# Designing a minibinder against an Acinetobacter DUF695 domain-containing protein

The target is a DUF695 domain-containing protein from Acinetobacter.

Target sequence: MDDKKIYQLLQAWFPELESLKIPKKKTRRDFDTFYYWLSPQDITEPTTEDDLQEYKYRGYFLSIDRDQHFDNGIEVCALFQDLNVDVDVIQNRIELRTAPLFEHYEKYKDLIGNFYALRSHVYDIVLEEIYNEVRKHGYRMLLIYASEQIWMAVPDQPKKIAQFIKLFRKQFIGSRPSIEYYERFKPFNLSSFLSDDD

Starting binder: MIKLKLTEGEVELSKDMTYSEVFDKVKDVLKELGFPHNEINPIVEATYDMLEEYRKGKKSSKRIVEFPDHSILLILEGGFLIIKSLRAEN

A model of the two together, with the target as the first chain:
Amino acid sequence: MDDKKIYQLLQAWFPELESLKIPKKKTRRDFDTFYYWLSPQDITEPTTEDDLQEYKYRGYFLSIDRDQHFDNGIEVCALFQDLNVDVDVIQNRIELRTAPLFEHYEKYKDLIGNFYALRSHVYDIVLEEIYNEVRKHGYRMLLIYASEQIWMAVPDQPKKIAQFIKLFRKQFIGSRPSIEYYERFKPFNLSSFLSDDD
Amino acid sequence: MIKLKLTEGEVELSKDMTYSEVFDKVKDVLKELGFPHNEINPIVEATYDMLEEYRKGKKSSKRIVEFPDHSILLILEGGFLIIKSLRAEN
């Protein structure tokens, strides 16, 4: 098995990664090594051009905190920065769509709280808003399932996406990360869910 | 008025499936049933653990996958996975 190939594909896909050294052979099949090779550093806020360049080298490999839905990675996404996307608009739309769910949950949690699935619905809203923005720019979204759930914007190149997924599924030893191409089957219907008076 | 809806799905599994094959097959059923994306991985992980027990001779098993505000029941009978969820109708 050629364990460099997944890294070489990413460097060809994202030229800003070409300056990164491919991990040493003994760690190439470790998912944490792959994740940290690709993800942004612990720079909460890039403040210089050098800081922004480091984000680009770390790629578009970002995570969503299940319990803090506005910590979803869009503010540090190099793609959105390069395209001058107004990320505050996206975060505001997420807030507007999720706030009624939190309010409705608080109203009914003593009756149906164990059946409400609040965080699951909130999570899907976040993913949908990210996907909608990514798609506008000719990109598609991949979801990676590991200890965290990670989204990744990739160019809309179906053959390379299929190749990447194939390499990903056989690359890692000792952990079982999974990957899928994001598709939203069923849009969440907020008004039917919240309809008390109607 | 708030209504509770029972959603049920069925997945046939074989003992020789890899983790990726289990993930794909279970994910496809969960997506058809309208399950949120954050629920896929915990369900698949539990399913794979149940499949390992089935490989070792355990013919039936049950597990509850717990989330902070709901739960999902998994039943594996002779390689036949049943997924049950009771939650507020959306």
């Amino acid at each position: 098995m050629d364990d460099k190939k997944i890294y070489q594909l990413l460097q060809a896909w994202f030229p800003e990664l070409e300056s990164l050294k491919i991990p040493k052979k003994k760690t190439r099949r470790d998912f944490d090594t792959f994740y940290y090779w690709l993800s942004p550093q612990d720079i909460t806020e890039p403040t210089t051009e050098d800081d922004l360049q480091e984000y680009k080298y770390r790629g578009y490999f970002l995570s969503i905190d299940r319990d803090q839905h506005f910590d979803n990675g869009i503010e540090v996404c190099a793609l959105f920065q390069d395209l001058n996307v107004d990320v505050d608009v996206i975060q505001n739309r997420i807030e507007l769509r999720t706030a009624p769910l939190f309010e409705h949950y608080e109203k009914y949690k003593d009756l149906i709280g164990n059946f409400y699935a609040l965080r699951s619905h909130v999570y899907d809203i976040v993913l949908e808003e990210i996907y909608n923005e990514v798609r506008k720019h000719g990109y598609r979204m991949l979801l990676i399932y590991a200890s965290e759930q990670i989204w990744m914007a990739v160019p809309d190149q179906p053959k390379k996406i299929a190749q990447f997924i194939k390499l990903f599924r056989k690359q890692f030893i000792g952990s079982r990360p999974s990957i899928e191409y994001y598709e939203r089957f069923k849009p969440f219907n907020l008004s039917s869910f919240l309809s008390d008076d109607d | 008025m708030i209504k509770l809806k029972l959603t049920e799905g069925e997945v046939e599994l074989s003992k020789d499936m890899t983790y990726s094959e289990v993930f794909d097959k279970v994910k496809d059923v969960l997506k058809e049933l309208g399950f949120p994306h954050n629920e896929i991985n915990p369900i698949v992980e539990a399913t794979y653990d149940m499949l390992e027990e089935y490989r070792k001779g355990k013919k039936s098993s049950k597990r509850i996958v717990e989330f902070p505000d709901h739960s999902i029941l998994l039943i594996l009978e002779g390689g036949f996975l049943i997924i049950k969820s009771l939650r507020a109708e959306n």

All structures and binding outcomes here come from computation, and none has been measured.

## 1. Positions 19 and 41

Per the model, changing the binder's tyrosine 19 to serine and asparagine 41 to lysine probably impairs recognition severely. In the starting design, our first reference, these helical residues rest against the target's Arg176 and Tyr145, respectively. The variant has no reliable pose, so neither edit can be singled out.

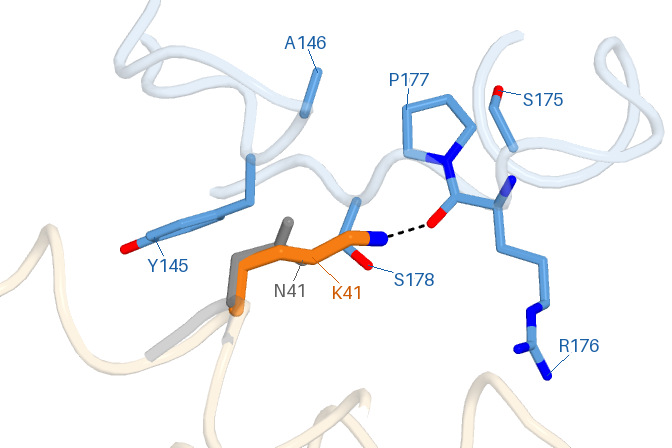
Asparagine 41 to lysine near target Tyr145 and Ala146, with the old side chain gray, the new one orange and target residues blue. These views use one predicted model apiece and draw its polar contacts as dashes; some don't hold up in repeat predictions, and the text doesn't count them.

## 2. Positions 19, 69, 71 and 88

Editing tyrosine 19 to aspartate, aspartate 69 to leucine, serine 71 to threonine and alanine 88 to serine appears to weaken predicted binding greatly. In the reference, binder loop residues Asp69 and Ala88 both make backbone hydrogen bonds to target Phe115, while Ser71 only grazes target Asn114. No dependable pose remains to reveal the cause.

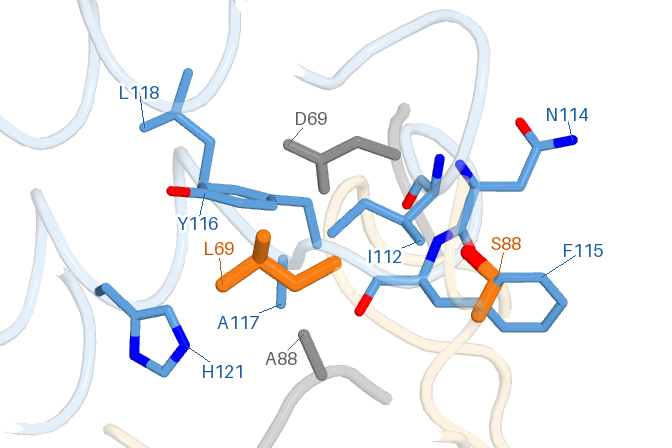
Aspartate 69 to leucine and alanine 88 to serine, overlaid on the reference pose near target Phe115 and Tyr116.

## 3. Positions 49 and 90

Next come aspartate 49 to methionine and asparagine 90 to glutamine: predicted binding seems much worse, and the pose is uncertain. Neutral methionine cannot replace Asp49's salt bridge from helix 2 to target Arg176, a plausible cost. The terminal edit may also disturb packing against target His121, Phe188 and Phe193.

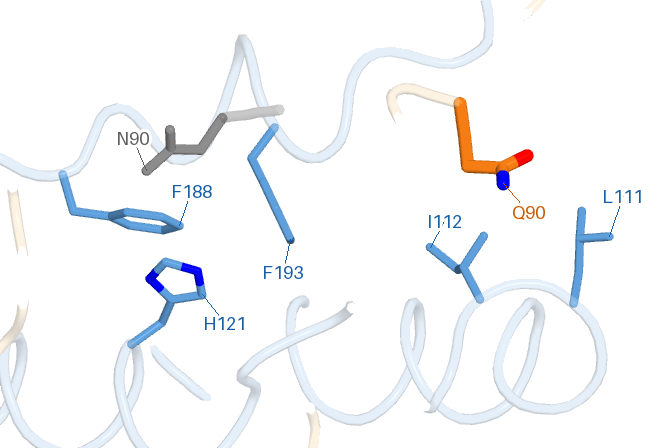
Asparagine 90 to glutamine, overlaid on the reference pose near target His121, Phe188 and Phe193.

## 4. Positions 40 and 52

According to the model, isoleucine 40 to phenylalanine with glutamate 52 to aspartate probably enhances recognition. Both sit in helix 2. Where isoleucine only brushed target Tyr145, the larger aromatic ring packs against it. Asp52 forms a salt bridge with target Arg176 that glutamate lacked, and binder Glu45 gains one too. Either edit could be responsible, and both enter the reference.

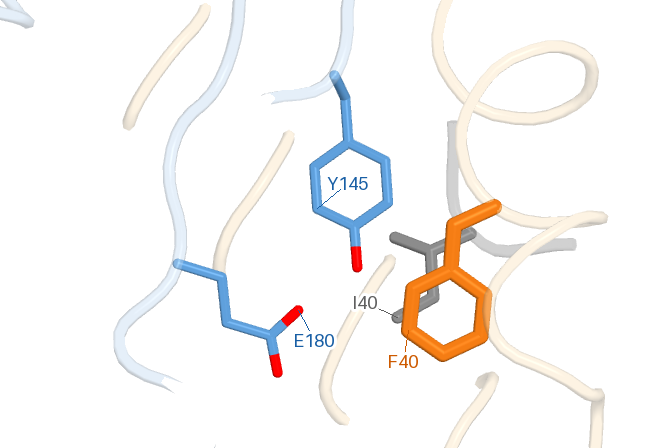
Isoleucine 40 to phenylalanine beside target Tyr145 and Glu180.

## 5. Positions 37, 41, 69 and 70

Changing histidine 37 to threonine, asparagine 41 to glycine, aspartate 69 to glutamate and histidine 70 to phenylalanine appears to impair modelled binding badly, leaving no trustworthy pose. In the reference, His37 hydrogen-bonds to target Asp124, Asn41 to Ala146, and residues 69 and 70 to the target backbone from Asn114 to Tyr116. Glycine may also destabilize helix 2, but the causes cannot be separated.

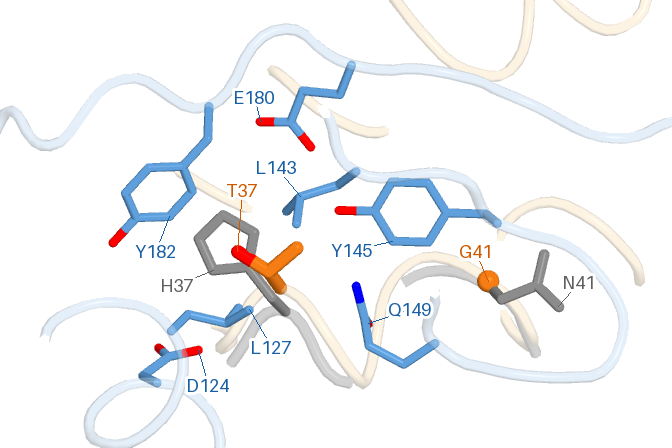
Histidine 37 to threonine and asparagine 41 to glycine, overlaid on the reference pose near target Asp124 and Tyr145.

## 6. Positions 7, 31, 37 and 38

Consider threonine 7 to proline, lysine 31 to arginine, histidine 37 to threonine and asparagine 38 to leucine: together they seem to help predicted binding. The pose shifts. Loop residue Pro7 lies against target Phe115 and Phe193, where threonine had no lasting contact, and Arg31 preserves the salt bridge to target Glu180.

In helix 2, Thr37 gives up histidine's packing on target Leu127 and Leu143 but hydrogen-bonds to both Asp124 and Gln149. Leu38 retains contact with target Ser120 and Tyr123 and adds Gln149. All four edits are carried forward, so Thr37, also present in step 5, is acceptable in this company.

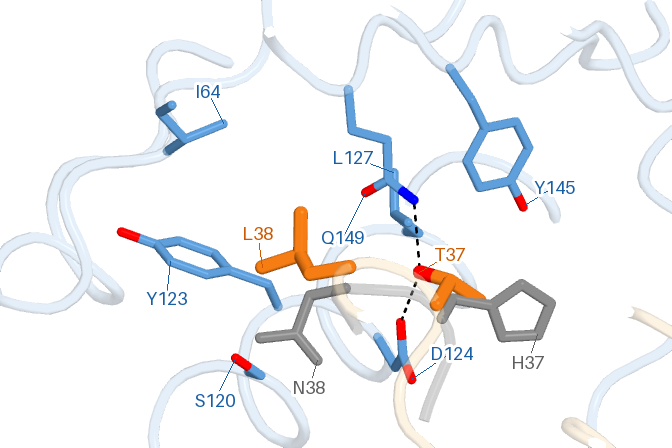
Histidine 37 to threonine and asparagine 38 to leucine among target Tyr123, Asp124 and Gln149.

## 7. Positions 27 and 40

Per the model, lysine 27 to glutamine with phenylalanine 40 to leucine probably damages recognition heavily. No pose is convincing. Losing helix 1's positive charge beside target Glu180, or the ring against target Tyr145, could explain this.

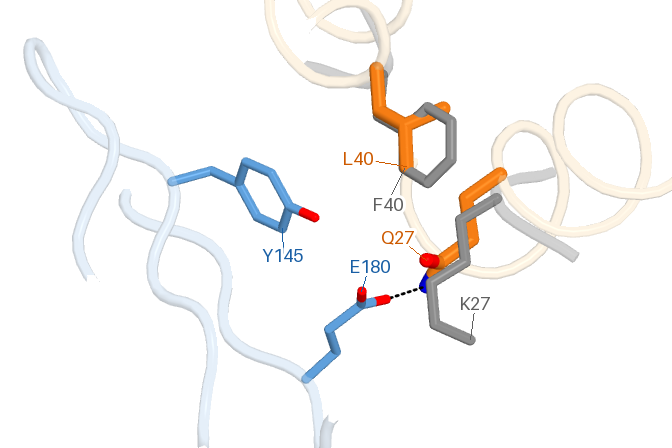
Lysine 27 to glutamine and phenylalanine 40 to leucine near target Glu180 and Tyr145.

## 8. Positions 4, 38, 70 and 87

Editing leucine 4 to methionine, leucine 38 to phenylalanine, histidine 70 to methionine and arginine 87 to aspartate appears to reduce predicted binding. Met4 trades target Leu111 for Ile112 and Asn114, and Phe38 leaves target Ser120 for target Ile64 and Arg66. Met70 loses packing on target Phe115, and Asp87 loses arginine's hydrogen bond to the target's Leu111 backbone. These losses may outweigh the new contacts.

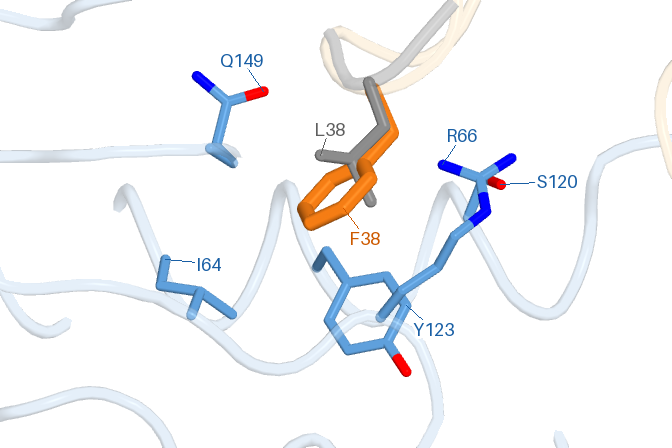
Leucine 38 to phenylalanine among target Ile64, Arg66, Tyr123 and Gln149.

## 9. Positions 23 and 37

Take phenylalanine 23 to tyrosine and threonine 37 to lysine: predicted binding seems far poorer, with no settled pose. Phe23, in helix 1, lies against target Tyr145 and Ser178, where an added hydroxyl may not fit. Lysine complements target Asp124 in charge but may be too long to reproduce threonine's hydrogen bonds.

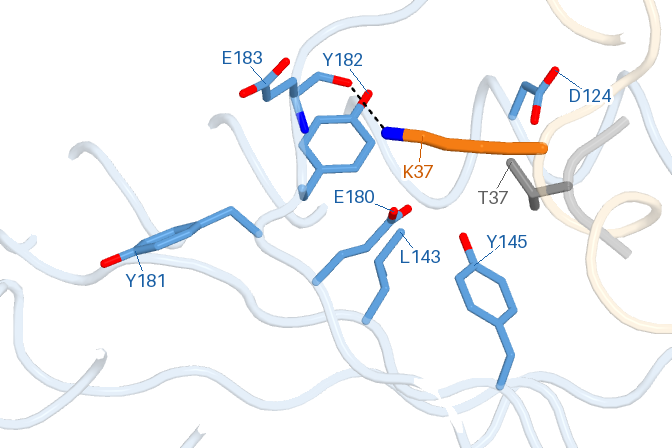
Threonine 37 to lysine near target Asp124 and Tyr145.

## 10. Positions 2 and 37

In the model, isoleucine 2 to valine with threonine 37 to glycine probably impairs recognition. The shorter Val2, in strand 1, still touches target Leu111 and Leu194 but not Asp196. Gly37 loses the hydrogen bonds to target Asp124 and Gln149. Both edits thin the interface, which likely explains the decline.

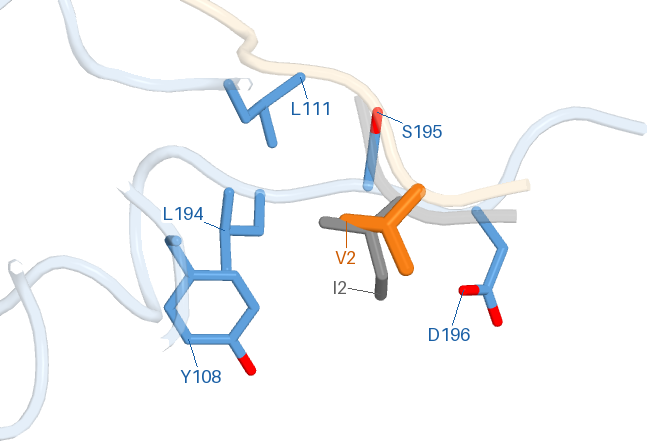
Isoleucine 2 to valine near target Leu111, Leu194 and Asp196.

## 11. Positions 34 and 36

Changing glycine 34 to tyrosine and proline 36 to histidine appears to weaken computed binding sharply. Both lie in the loop before helix 2. Tyr34, like glycine, scarcely meets the target, while His36 exchanges target His121 for Arg119 and Tyr123. Binder Thr37 loses its bonds to target Asp124, suggesting that this loop positions it.

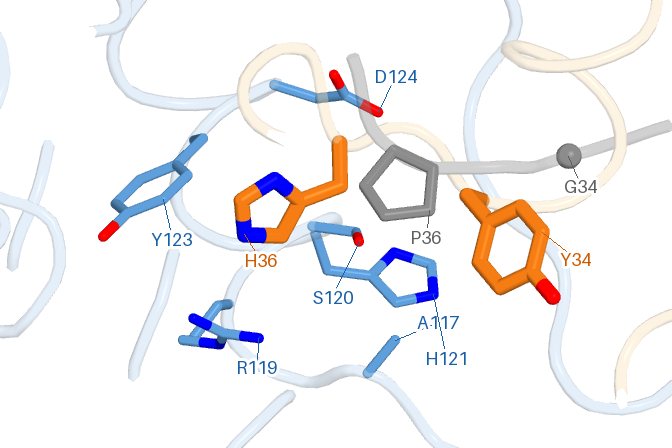
Proline 36 to histidine and glycine 34 to tyrosine near target Arg119, Ser120 and Tyr123.

## 12. Positions 7, 23, 24 and 37

Now proline 7 to serine, phenylalanine 23 to valine, aspartate 24 to tryptophan and threonine 37 to arginine: predicted binding seems to suffer greatly, and no pose is credible. The edits threaten two packing sites, Asp24's salt bridge to target Arg169 and the bonds to target Asp124, so blame cannot be assigned.

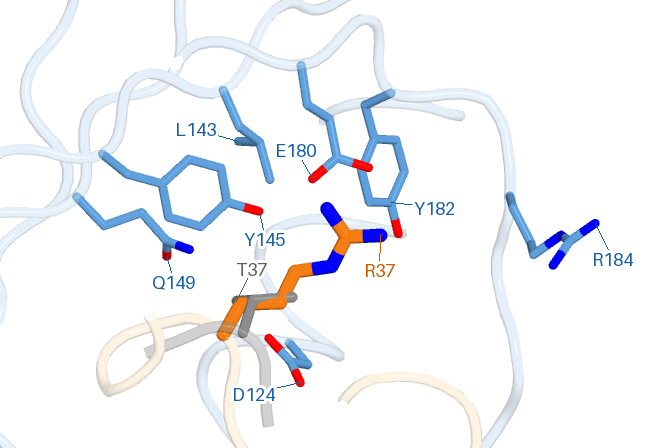
Threonine 37 to arginine, overlaid on the reference pose near target Asp124 and Gln149.

## 13. Positions 31 and 48

Per the model, arginine 31 to glutamate with tyrosine 48 to isoleucine probably impairs recognition severely. The pose is unresolved. Reversing the charge in helix 1 would turn a salt bridge with target Glu180 into repulsion. Tyr48 only skims target Arg176 in this reference, but its edit may contribute.

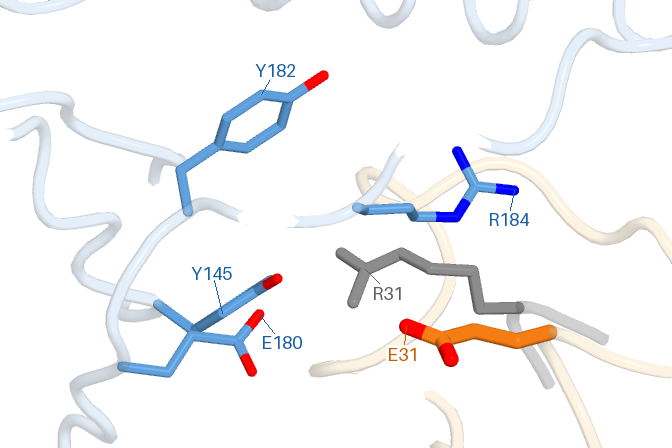
Arginine 31 to glutamate near target Glu180.

## 14. Positions 19 and 24

Editing tyrosine 19 to tryptophan and aspartate 24 to glycine appears to lower predicted binding steeply. Trp19 keeps the packing on target Arg176 and adds hydrogen bonds to its backbone and to Ser178. Gly24, however, loses the salt bridge to target Arg169 and may loosen helix 1. Added contacts alone do not ensure a better prediction.

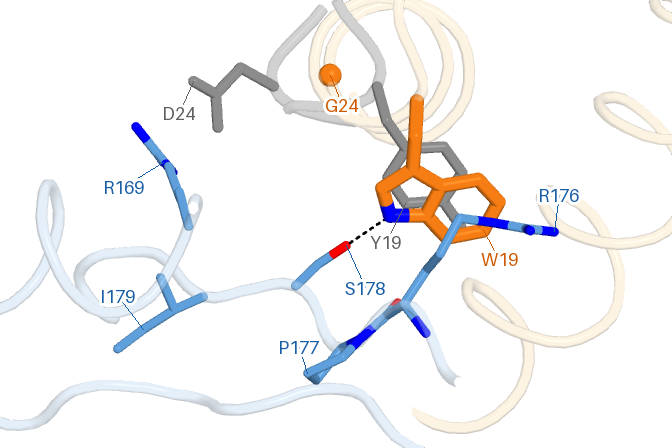
Tyrosine 19 to tryptophan and aspartate 24 to glycine near target Arg169, Arg176 and Ser178.

## 15. Positions 19 and 69

Consider tyrosine 19 to asparagine and aspartate 69 to glutamate: they seem to help predicted binding. Asn19 largely withdraws from target Arg176, while binder Glu45 regains its salt bridge there. The longer Glu69 extends contact from target Asn114 to Phe115 and Ala117. Neither edit is isolated, but position 19 evidently needs no ring here. Both join the reference.

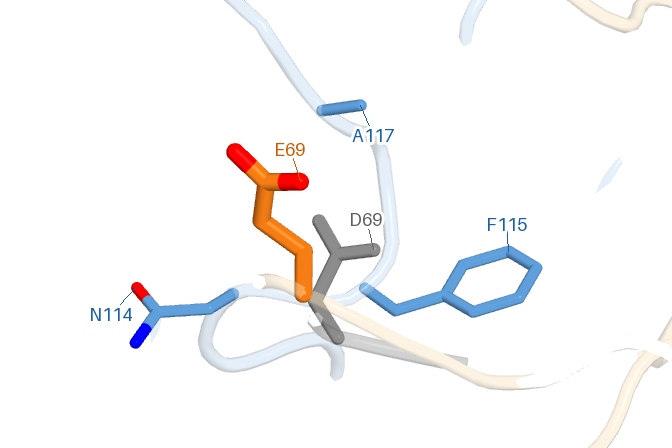
Aspartate 69 to glutamate beside target Asn114, Phe115 and Ala117.

## 16. Positions 3 and 36

According to the model, lysine 3 to arginine with proline 36 to glutamate probably harms recognition greatly. Arg3 keeps the backbone pairing with target Ser195 and adds a salt bridge to Asp197. Glu36, though, leaves target Ser120 and His121 for Tyr116, and binder Thr37 again loses its bonds to target Asp124. As in step 11, proline's rigidity may be what is missing.

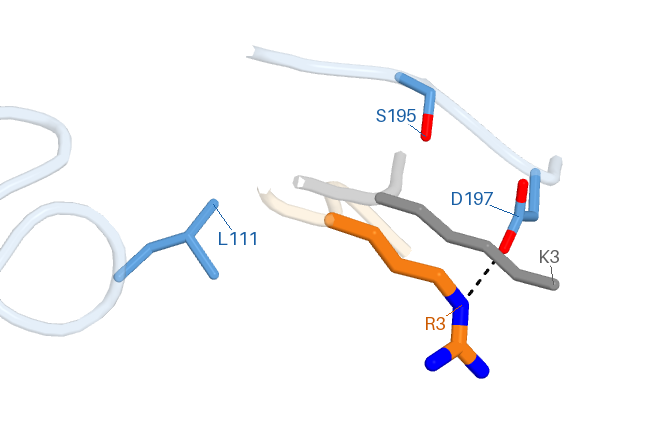
Lysine 3 to arginine beside target Ser195 and Asp197.

## 17. Positions 20 and 88

Changing serine 20 to asparagine and alanine 88 to valine appears to leave predicted binding about the same. Asn20, in helix 1, retains contact with target Arg169 and adds a hydrogen bond to its backbone, while position 88 stays unengaged. Packing lost at binder Leu4 and Glu69 may offset the gain. The reference stands.

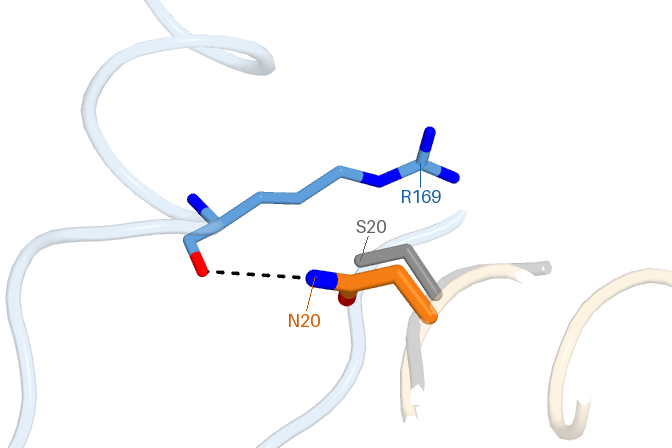
Serine 20 to asparagine beside target Arg169.

## 18. Positions 4 and 48

Take leucine 4 to methionine and tyrosine 48 to serine: predicted binding seems much weaker. Leu4 contacts target Leu111, Ile112, Phe115, Tyr116 and Phe193, whereas methionine keeps only Ile112 and Phe115. Small Ser48 loses tyrosine's packing on target Arg176 and its hydrogen bond to Ser178. Either loss could matter.

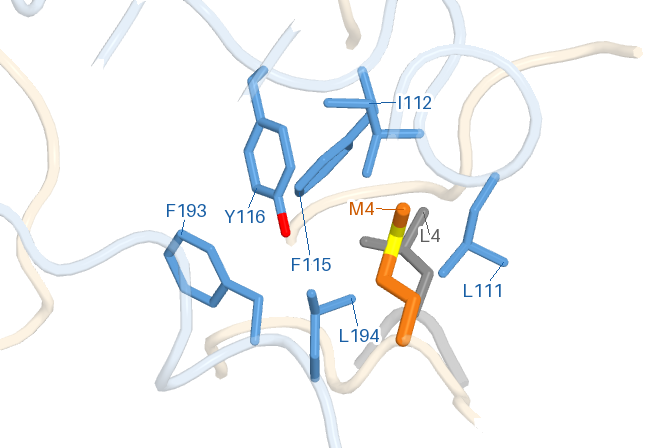
Leucine 4 to methionine among target Leu111, Ile112, Phe115 and Phe193.

## What the target wants

The best design comes from step 15 and carries the edits of steps 4, 6 and 15. It is predicted to bind far better than the start, with a confidently modelled interface.

Final binder: MIKLKLPEGEVELSKDMTNSEVFDKVKDVLRELGFPTLEFNPIVEATYDMLDEYRKGKKSSKRIVEFPEHSILLILEGGFLIIKSLRAEN

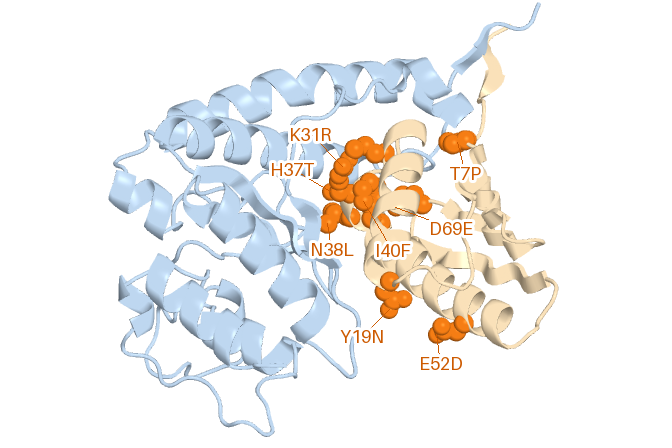
The final complex, with the target pale blue, the binder pale orange and side chains that differ from the start as orange spheres.

Because edits came in groups, individual preferences are inferences. The predictions favor nonpolar binder residues Ile2, Leu4 and Pro7 against the target patch containing Leu111, Phe115 and Phe193, with the binder's first residues pairing along the target's C-terminal strand. Binder Glu69 and His70 also cover Phe115.

They favor phenylalanines at binder positions 23 and 40 against target Tyr145, and Pro36 and Leu38 flanking a compact hydrogen-bonding Thr37 at target Asp124 and Gln149. Charges should be complementary: binder Asp24 for target Arg169, Arg31 for Glu180, and Glu45 and Asp49 for Arg176, with Tyr48 packed alongside.

The predictions argue against replacing Pro36, putting long basic side chains at 37, introducing glycine into the helices, shrinking Tyr48, and removing or reversing those paired charges.